Side-chain replacements in a minibinder against methylglyoxal synthase

The target was methylglyoxal synthase from Clostridium acetobutylicum: MNSKKKIALVAHDNRKKALISWCEANSEVLSNHSLCGTGTTAKLIKEATGLEVFPYKSGPMGGDQQIGAAIVNEDIDFMIFFWDPLTAQPHDPDVKALLRISVLYDIPIAMNESTAEFLIKSPIMKEQHERHIIDYYQKIRKDNF

The starting binder had 69 residues: QTPPERVAQRLADAIARFERRYGDRASEAHKVKLGFELLDILDAAKAKGEIDEAYFKLFVAQLFIYFNF

A model of the two together, with the target as the first chain:
């Protein structure tokens, strides 16, 4: 990943206020990076902070798949994903699917405010960082499952 | 249905046929052959422009997860 980061901002409905508050508290740092999120979350963050956030589709409209595709295509460098462990909503992003893709493609994930704080204050926010990604196409093609 | 959704459906249909035929008793050789078939579907879909590089990589990663779970 380059020194200017491509940051995904995603939250379940009951976690959106916490994500927006975190974005408000860190808006100066975030303004130096490229931001994206699902349509509703991207809109709410822009309204609260004035940050430019690229809107993928909402979760029900396939936003999870778009974020997954962006992760594997190196269009997302790390993700702030405030998911709700207490109350699942039918339209909320699929936690397991996003986490599995993120682990396979070695992106940092912050799932709470404390981890997001560690990430945003890291010196790596201003540095290049190499990801440890293997060739999954060749794994399947060579039967190395 | 969008072109990527049609491609996803073709993968799902091939997997469903495989699972109906072999169930839990698929050999490693059967799984390897399925993997090649699914990648051939993806290669063809990308060549036809039905999916871009991002969706191609996503579907490959999802297939890898399938074979390991």
């Amino acid at each position: 990943m380059n020194s200017k980061k491509k940051i995904a901002l995603v939250a379940h409905d009951n976690r959106k206020k916490a994500l927006i508050s975190w974005c408000e508290a860190n808006s100066e740092v975030l303004s130096n990076h490229s931001l994206c999120g699902t349509g509703t979350t991207a809109k709410l963050i822009k309204e609260a902070t004035g940050l430019e956030v690229f809107p993928y589709k909402s979760g029900p409209m396939g936003g999870d798949q778009q974020i997954g595709a962006a992760i594997v295509n190196e269009d997302i460098d790390f993700m702030i994903f405030f998911w709700d462990p207490l109350t699942a909503q039918p339209h909320d992003p699929d936690v397991k699917a996003l986490l599995r893709i993120s682990v396979l493609y070695d992106i940092p994930i912050a799932m709470n405010e404390s981890t997001a704080e560690f990430l945003i204050k890291s010196p790596i926010m201003k540095e290049q960082h190499e990801r440890h990604i293997i060739d999954y196409y060749q794994k399947i093609r060579k039967d190395n499952f | 249905q969008t072109p990527p959704e049609r491609v996803a459906q073709r993968l799902a249909d091939a997997i469903a046929r495989f699972e109906r035929r072999y169930g839990d008793r698929a050999s490693e050789a059967h799984k390897v052959k399925l993997g090649f078939e699914l990648l051939d579907i993806l290669d063809a879909a990308k060549a036809k422009g039905e999916i871009d590089e991002a969706y191609f990589k996503l579907f490959v990663a999802q297939l890898f997860i399938y074979f390991n779970f």

At the site, binder helix 3 lay against target Gln65 to Asn73 and Arg100 to Leu104. Together with helix 2, it also met the target's C-terminal stretch, Tyr136 to Phe145. All structures and outcomes here were computed, and none was measured. Each variant was made from and compared with the reference, the best design up to that point.

Variant 1. The replacement p.Phe64Tyr added a hydroxyl to a helix 3 ring surrounded by target Leu104, Tyr136, Lys139, Ile140 and Phe145. It was predicted to be tolerated, and the reference stayed. Tyrosine kept all those partners except Phe145, so the ring probably did much the same job.

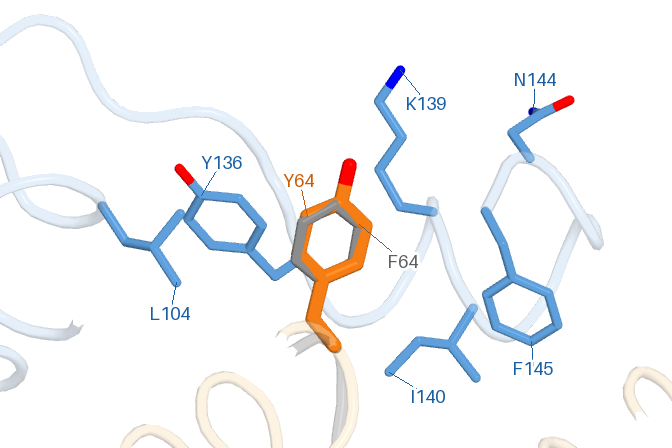
Binder p.Phe64Tyr is shown with the old side chain gray, the new one orange, and target residues including Leu104, Tyr136 and Ile140 blue. Dashes in these pictures mark polar contacts in a single prediction; only those that persist from model to model count as bonds in the text.

Variant 2. In p.Asp40Trp/p.Leu63Tyr, the helix 2 aspartate had formed a salt bridge with target Arg141, while the helix 3 leucine had grazed Ile140. The predicted loss was large. The binder could no longer be placed reliably, perhaps owing to the missing charge pair, the added bulk, or both.

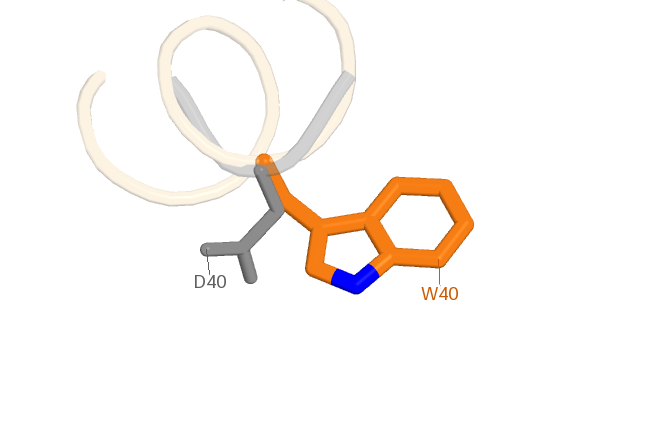
Binder p.Asp40Trp appears with the old binder overlaid on the new pose and no target residue near enough to draw.

Variant 3. On helix 3, p.Tyr55Gln/p.Ile65Asp changed a tyrosine that skimmed target Gln65, Gln66 and Ala69, and an isoleucine resting against Arg100 and Leu104. The pair was predicted to be severely damaging. No dependable pose emerged. A carboxylate may have suited that nonpolar contact poorly, although neither replacement was tested alone.

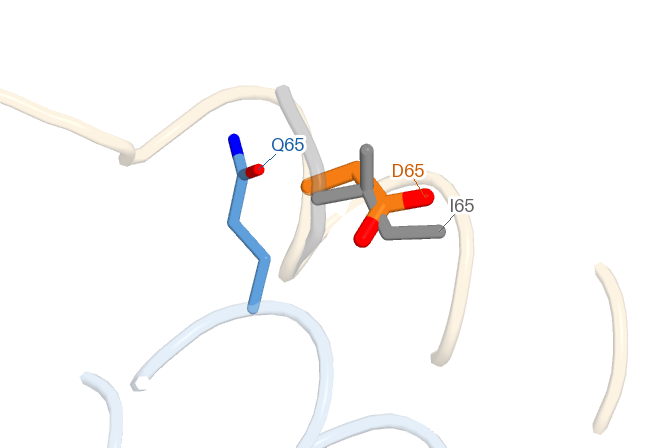
Binder p.Ile65Asp appears with target Gln65, the old binder overlaid on the new pose.

Variant 4. All three helices changed in p.Pro4Val/p.Glu28His/p.Phe67Leu. Binder Pro4 and Glu28 had lacked steady partners, and Phe67 had leaned on target Phe145. A predicted gain made this the reference. His28 hydrogen-bonded to target Asp143, and Leu67 reached Ile140. Both touched Phe145, as binder Lys31, Val32 and Asn68 now did too. Enclosing that terminal ring plausibly helped, but the credit could not be divided.

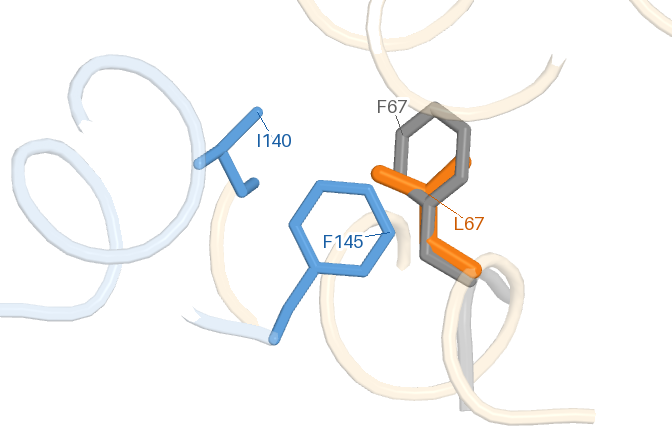
Binder p.Phe67Leu is shown beside target Ile140 and Phe145.

Variant 5. Next, p.Phe36Gln/p.Phe56Ile/p.Asn68Trp altered residues lying against target Arg141, Tyr137 and Phe145, respectively. A large predicted loss followed. Gln36 gained hydrogen bonds to target Ile140 and Arg141, and Trp68 met Asn144 and Phe145. However, Ile56 had no steady partner, and binder His28 and Lys31 left Phe145. The lost packing may have outweighed the new bonds.

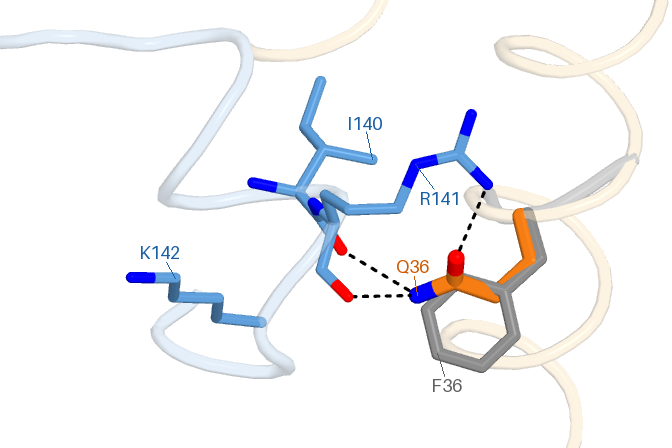
Binder p.Phe36Gln is drawn with target Ile140, Arg141 and Lys142.

Variant 6. With p.Tyr55Trp/p.Phe64Tyr/p.Phe69Gln, the changes fell on a contact with target Ala69, the ring beside Tyr136 and Ile140, and a terminal residue brushing Arg100. The combination was predicted to be neutral and was not kept. Trp55 added target Gln65, and Tyr64 added Leu104. The individual effects could have been small or could have cancelled.

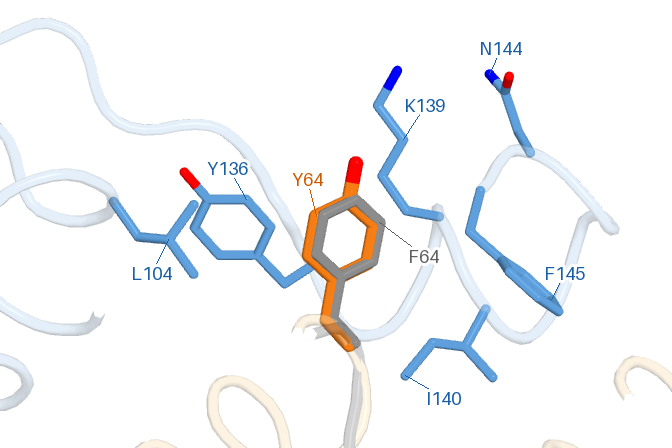
Binder p.Phe64Tyr sits among target Leu104, Tyr136, Ile140 and Phe145.

Variant 7. Alone, p.Tyr55Trp enlarged the helix 3 ring that rested on target Ala69. This was predicted to be advantageous and became the reference. The indole spanned target Met61, Gln65, Gln66 and Ala69, probably covering surface that tyrosine could not. Its companions in variant 6 had apparently masked the benefit.

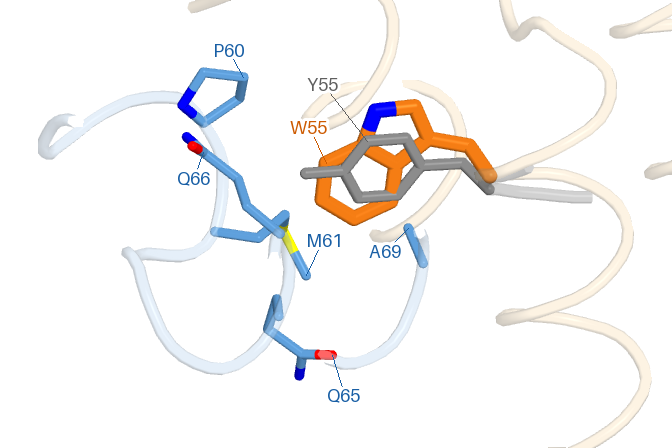
Binder p.Tyr55Trp faces target Met61, Gln65, Gln66 and Ala69.

Variant 8. The set p.Trp55Tyr/p.Gln62Glu/p.Phe64Tyr changed that indole, a glutamine hydrogen-bonded to target Gln65, and the ring beside Tyr136. The result was a predicted loss. Tyr55 held only target Gln65 and Ala69, Glu62 lost the hydrogen bond, and contacts from the binder's N-terminal region to Pro60 and Met61 disappeared. Giving up tryptophan likely explained part of the decline.

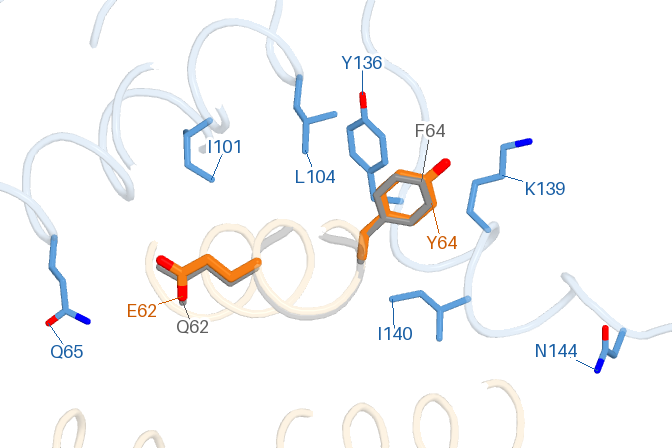
Binder p.Gln62Glu/p.Phe64Tyr appears with target Gln65, Ile101, Leu104 and Tyr136.

Variant 9. In p.Glu53Lys/p.Gln62Glu/p.Phe64Tyr, a charge reversal at the fringe of target Asn73 accompanied changes to the partners of Gln65 and Tyr136. The prediction was that this was damaging. Lys53 stayed peripheral and Tyr64 stayed packed, but Glu62 again lacked the hydrogen bond. Glutamate cannot donate as an amide does, which offered a plausible, unisolated cause.

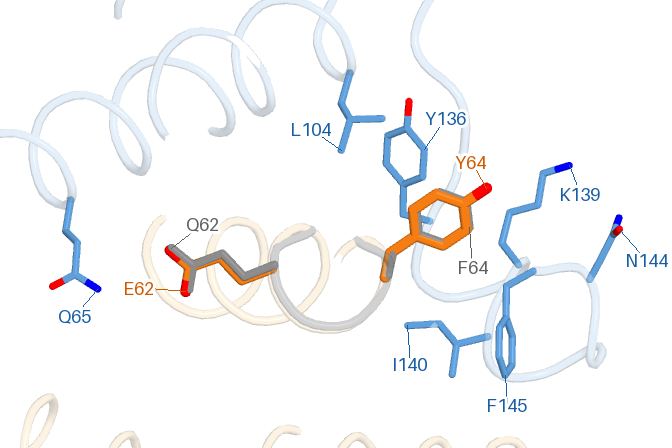
Binder p.Gln62Glu/p.Phe64Tyr is drawn near target Gln65, Tyr136 and Phe145.

Variant 10. The single replacement p.Val60Phe enlarged a helix 3 residue tucked against target Tyr136 and Tyr137. It brought a heavy predicted loss. The binder's placement became uncertain, suggesting that a space suited to valine could not take a phenyl ring.

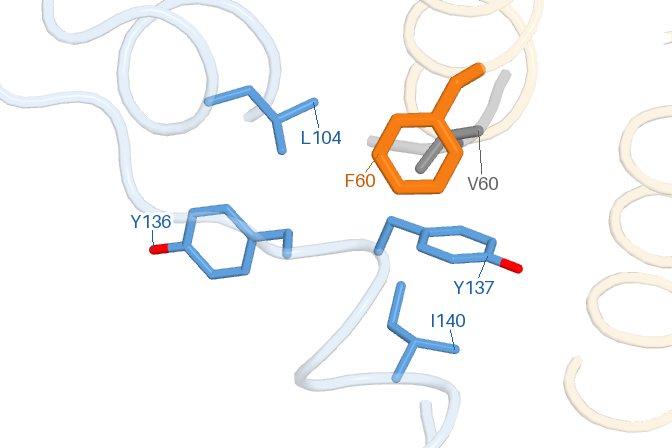
Binder p.Val60Phe is shown with target Leu104, Tyr136, Tyr137 and Ile140.

Variant 11. Both residues changed in p.Phe64Tyr/p.Asn68Met had touched target Phe145. The pair was predicted to be tolerated, leaving the reference in place. Met68 kept that contact and Tyr64 lost it, while binder His28 and Val32 traded target Asp143 for Asn144, apparently an even exchange.

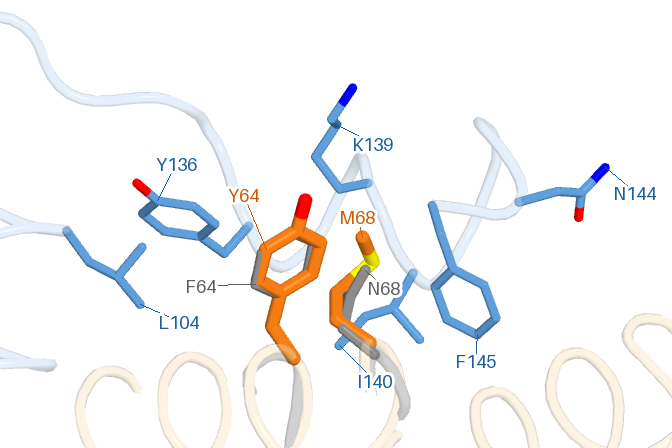
Binder p.Phe64Tyr/p.Asn68Met appears beside target Tyr136, Ile140, Asn144 and Phe145.

Variant 12. Along helix 3, p.Trp55Leu/p.Lys57Leu/p.Ala61Met replaced the indole over target Met61 and Ala69, a lysine against Val72, and an alanine just reaching Ile101, Leu104 and Tyr105. This was predicted to be highly damaging. Without a trustworthy pose, lost aromatic coverage and crowding at binder position 61 remained only possibilities.

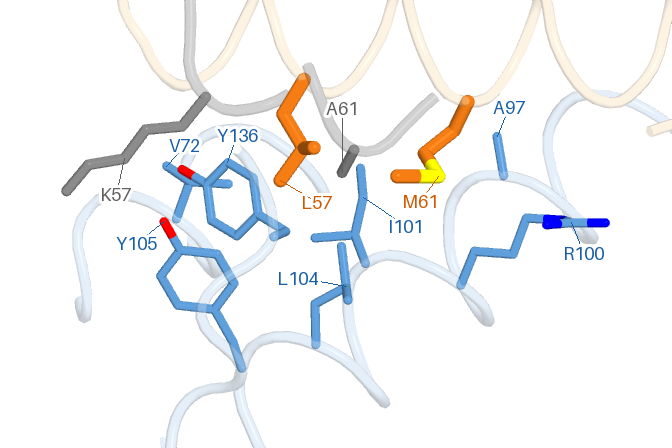
Binder p.Lys57Leu/p.Ala61Met is drawn with target Val72, Ile101, Leu104 and Tyr105.

Variant 13. Before p.Glu5Leu/p.Lys31Trp/p.Asn68Trp, the glutamate had touched target Pro60 and the other two had flanked Phe145. The predicted loss was steep. Leu5 added target Met61 and Trp68 retained Phe145, but Trp31 scarcely reached that ring, and binder His28 and Val32 lost it. As in variant 5, tryptophan may have disrupted the enclosure.

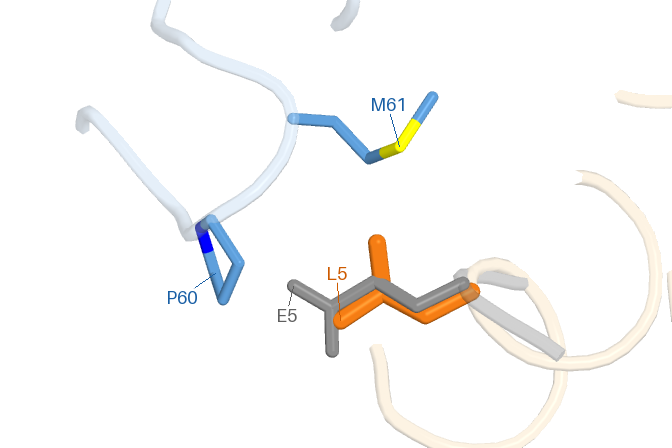
Binder p.Glu5Leu lies beside target Pro60 and Met61.

Variant 14. At the binder's C-terminus, p.Phe69Gln removed a ring that, in this reference, lay against target Arg100. A predicted loss resulted. Gln69 made only glancing contact, and the distant contacts with target Pro60 and Met61 vanished for no evident reason. The ring probably suited arginine's long side chain better, and its removal may have offset the tryptophan in variant 6.

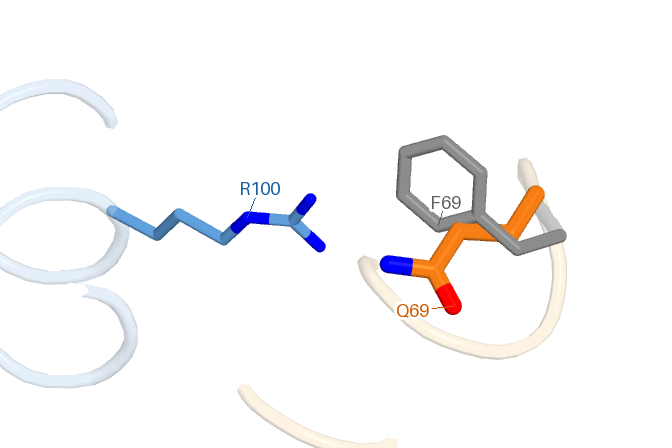
Binder p.Phe69Gln is shown with target Arg100.

Variant 15. The replacements p.Lys31Phe/p.Ala54Leu/p.Trp55Gln affected a lysine on target Phe145, an alanine against Ala69 and Asn73, and the neighboring indole. Together they were predicted to be strongly damaging. Leu54 added target Val72, but Phe31 hardly met Phe145, Gln55 had no stable contact, and the N-terminal packing was lost. Removing the indole was a likely contributor.

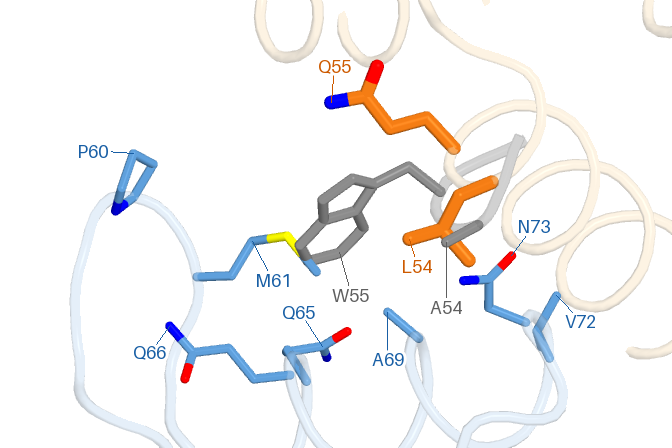
Binder p.Ala54Leu/p.Trp55Gln appears with target Met61, Gln65, Ala69, Val72 and Asn73.

Variant 16. In p.Ser27Thr/p.Phe36His, the loop serine had no lasting target contact, and the helix 2 phenylalanine had rested on Arg141. This gave a predicted gain and was carried forward. His36 hydrogen-bonded to the backbone of target Ile140 and Arg141, and to Asp143, which lost its bond to binder His28. Binder Leu63 also settled against Ile140. Thr27 still lacked a partner, so histidine's polar ring was the likelier cause, though it was not isolated.

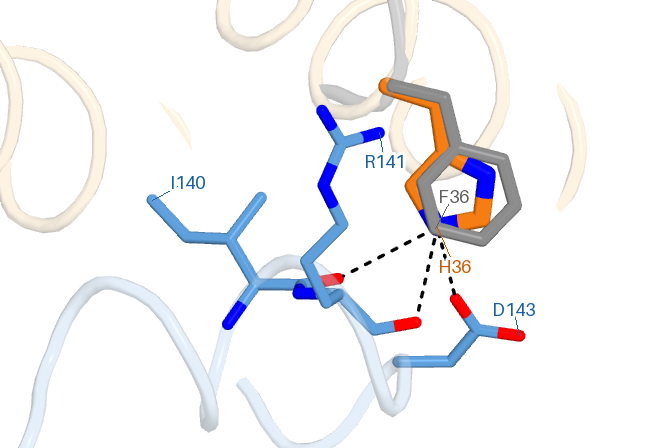
Binder p.Phe36His is drawn with target Ile140, Arg141 and Asp143.

Variant 16 was the best design overall, a large predicted gain over the start, and carried p.Pro4Val/p.Ser27Thr/p.Glu28His/p.Phe36His/p.Tyr55Trp/p.Phe67Leu.

Its sequence was: QTPVERVAQRLADAIARFERRYGDRATHAHKVKLGHELLDILDAAKAKGEIDEAWFKLFVAQLFIYLNF

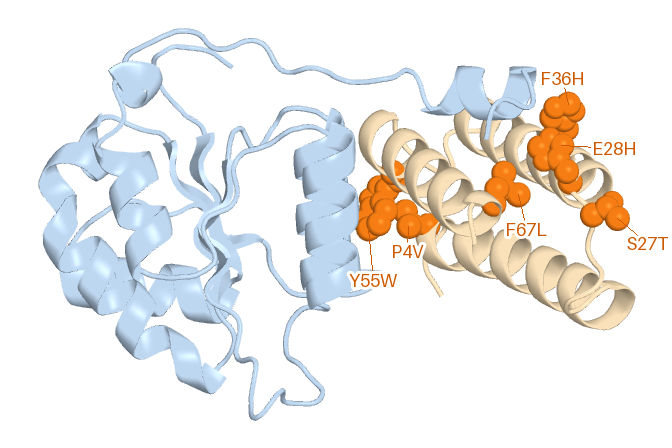
The final complex shows the target in pale blue and the binder in pale orange, with side chains differing from the start as orange spheres.

For this target, the predictions favored a largely nonpolar helix 3, with a broad tryptophan at binder position 55, compact valine at 60, and phenylalanine or tyrosine at 64. Binder Phe56, Leu58 and Ile65 supplied further packing, Gln62 offered an amide to target Gln65, and phenylalanine was preferred over glutamine at 69. On helix 2, the favored design paired Asp40 and Asp43 with target Arg141 and placed a hydrogen-bonding histidine at 36. Binder His28, Lys31, Val32, Leu67 and Asn68 enclosed target Phe145.

The predictions disfavored a bulky ring at 60 and smaller side chains at 55. With less certainty, because these replacements came in combinations, they also argued against acids at 62 and 65 and tryptophan at 31, 40 or 68.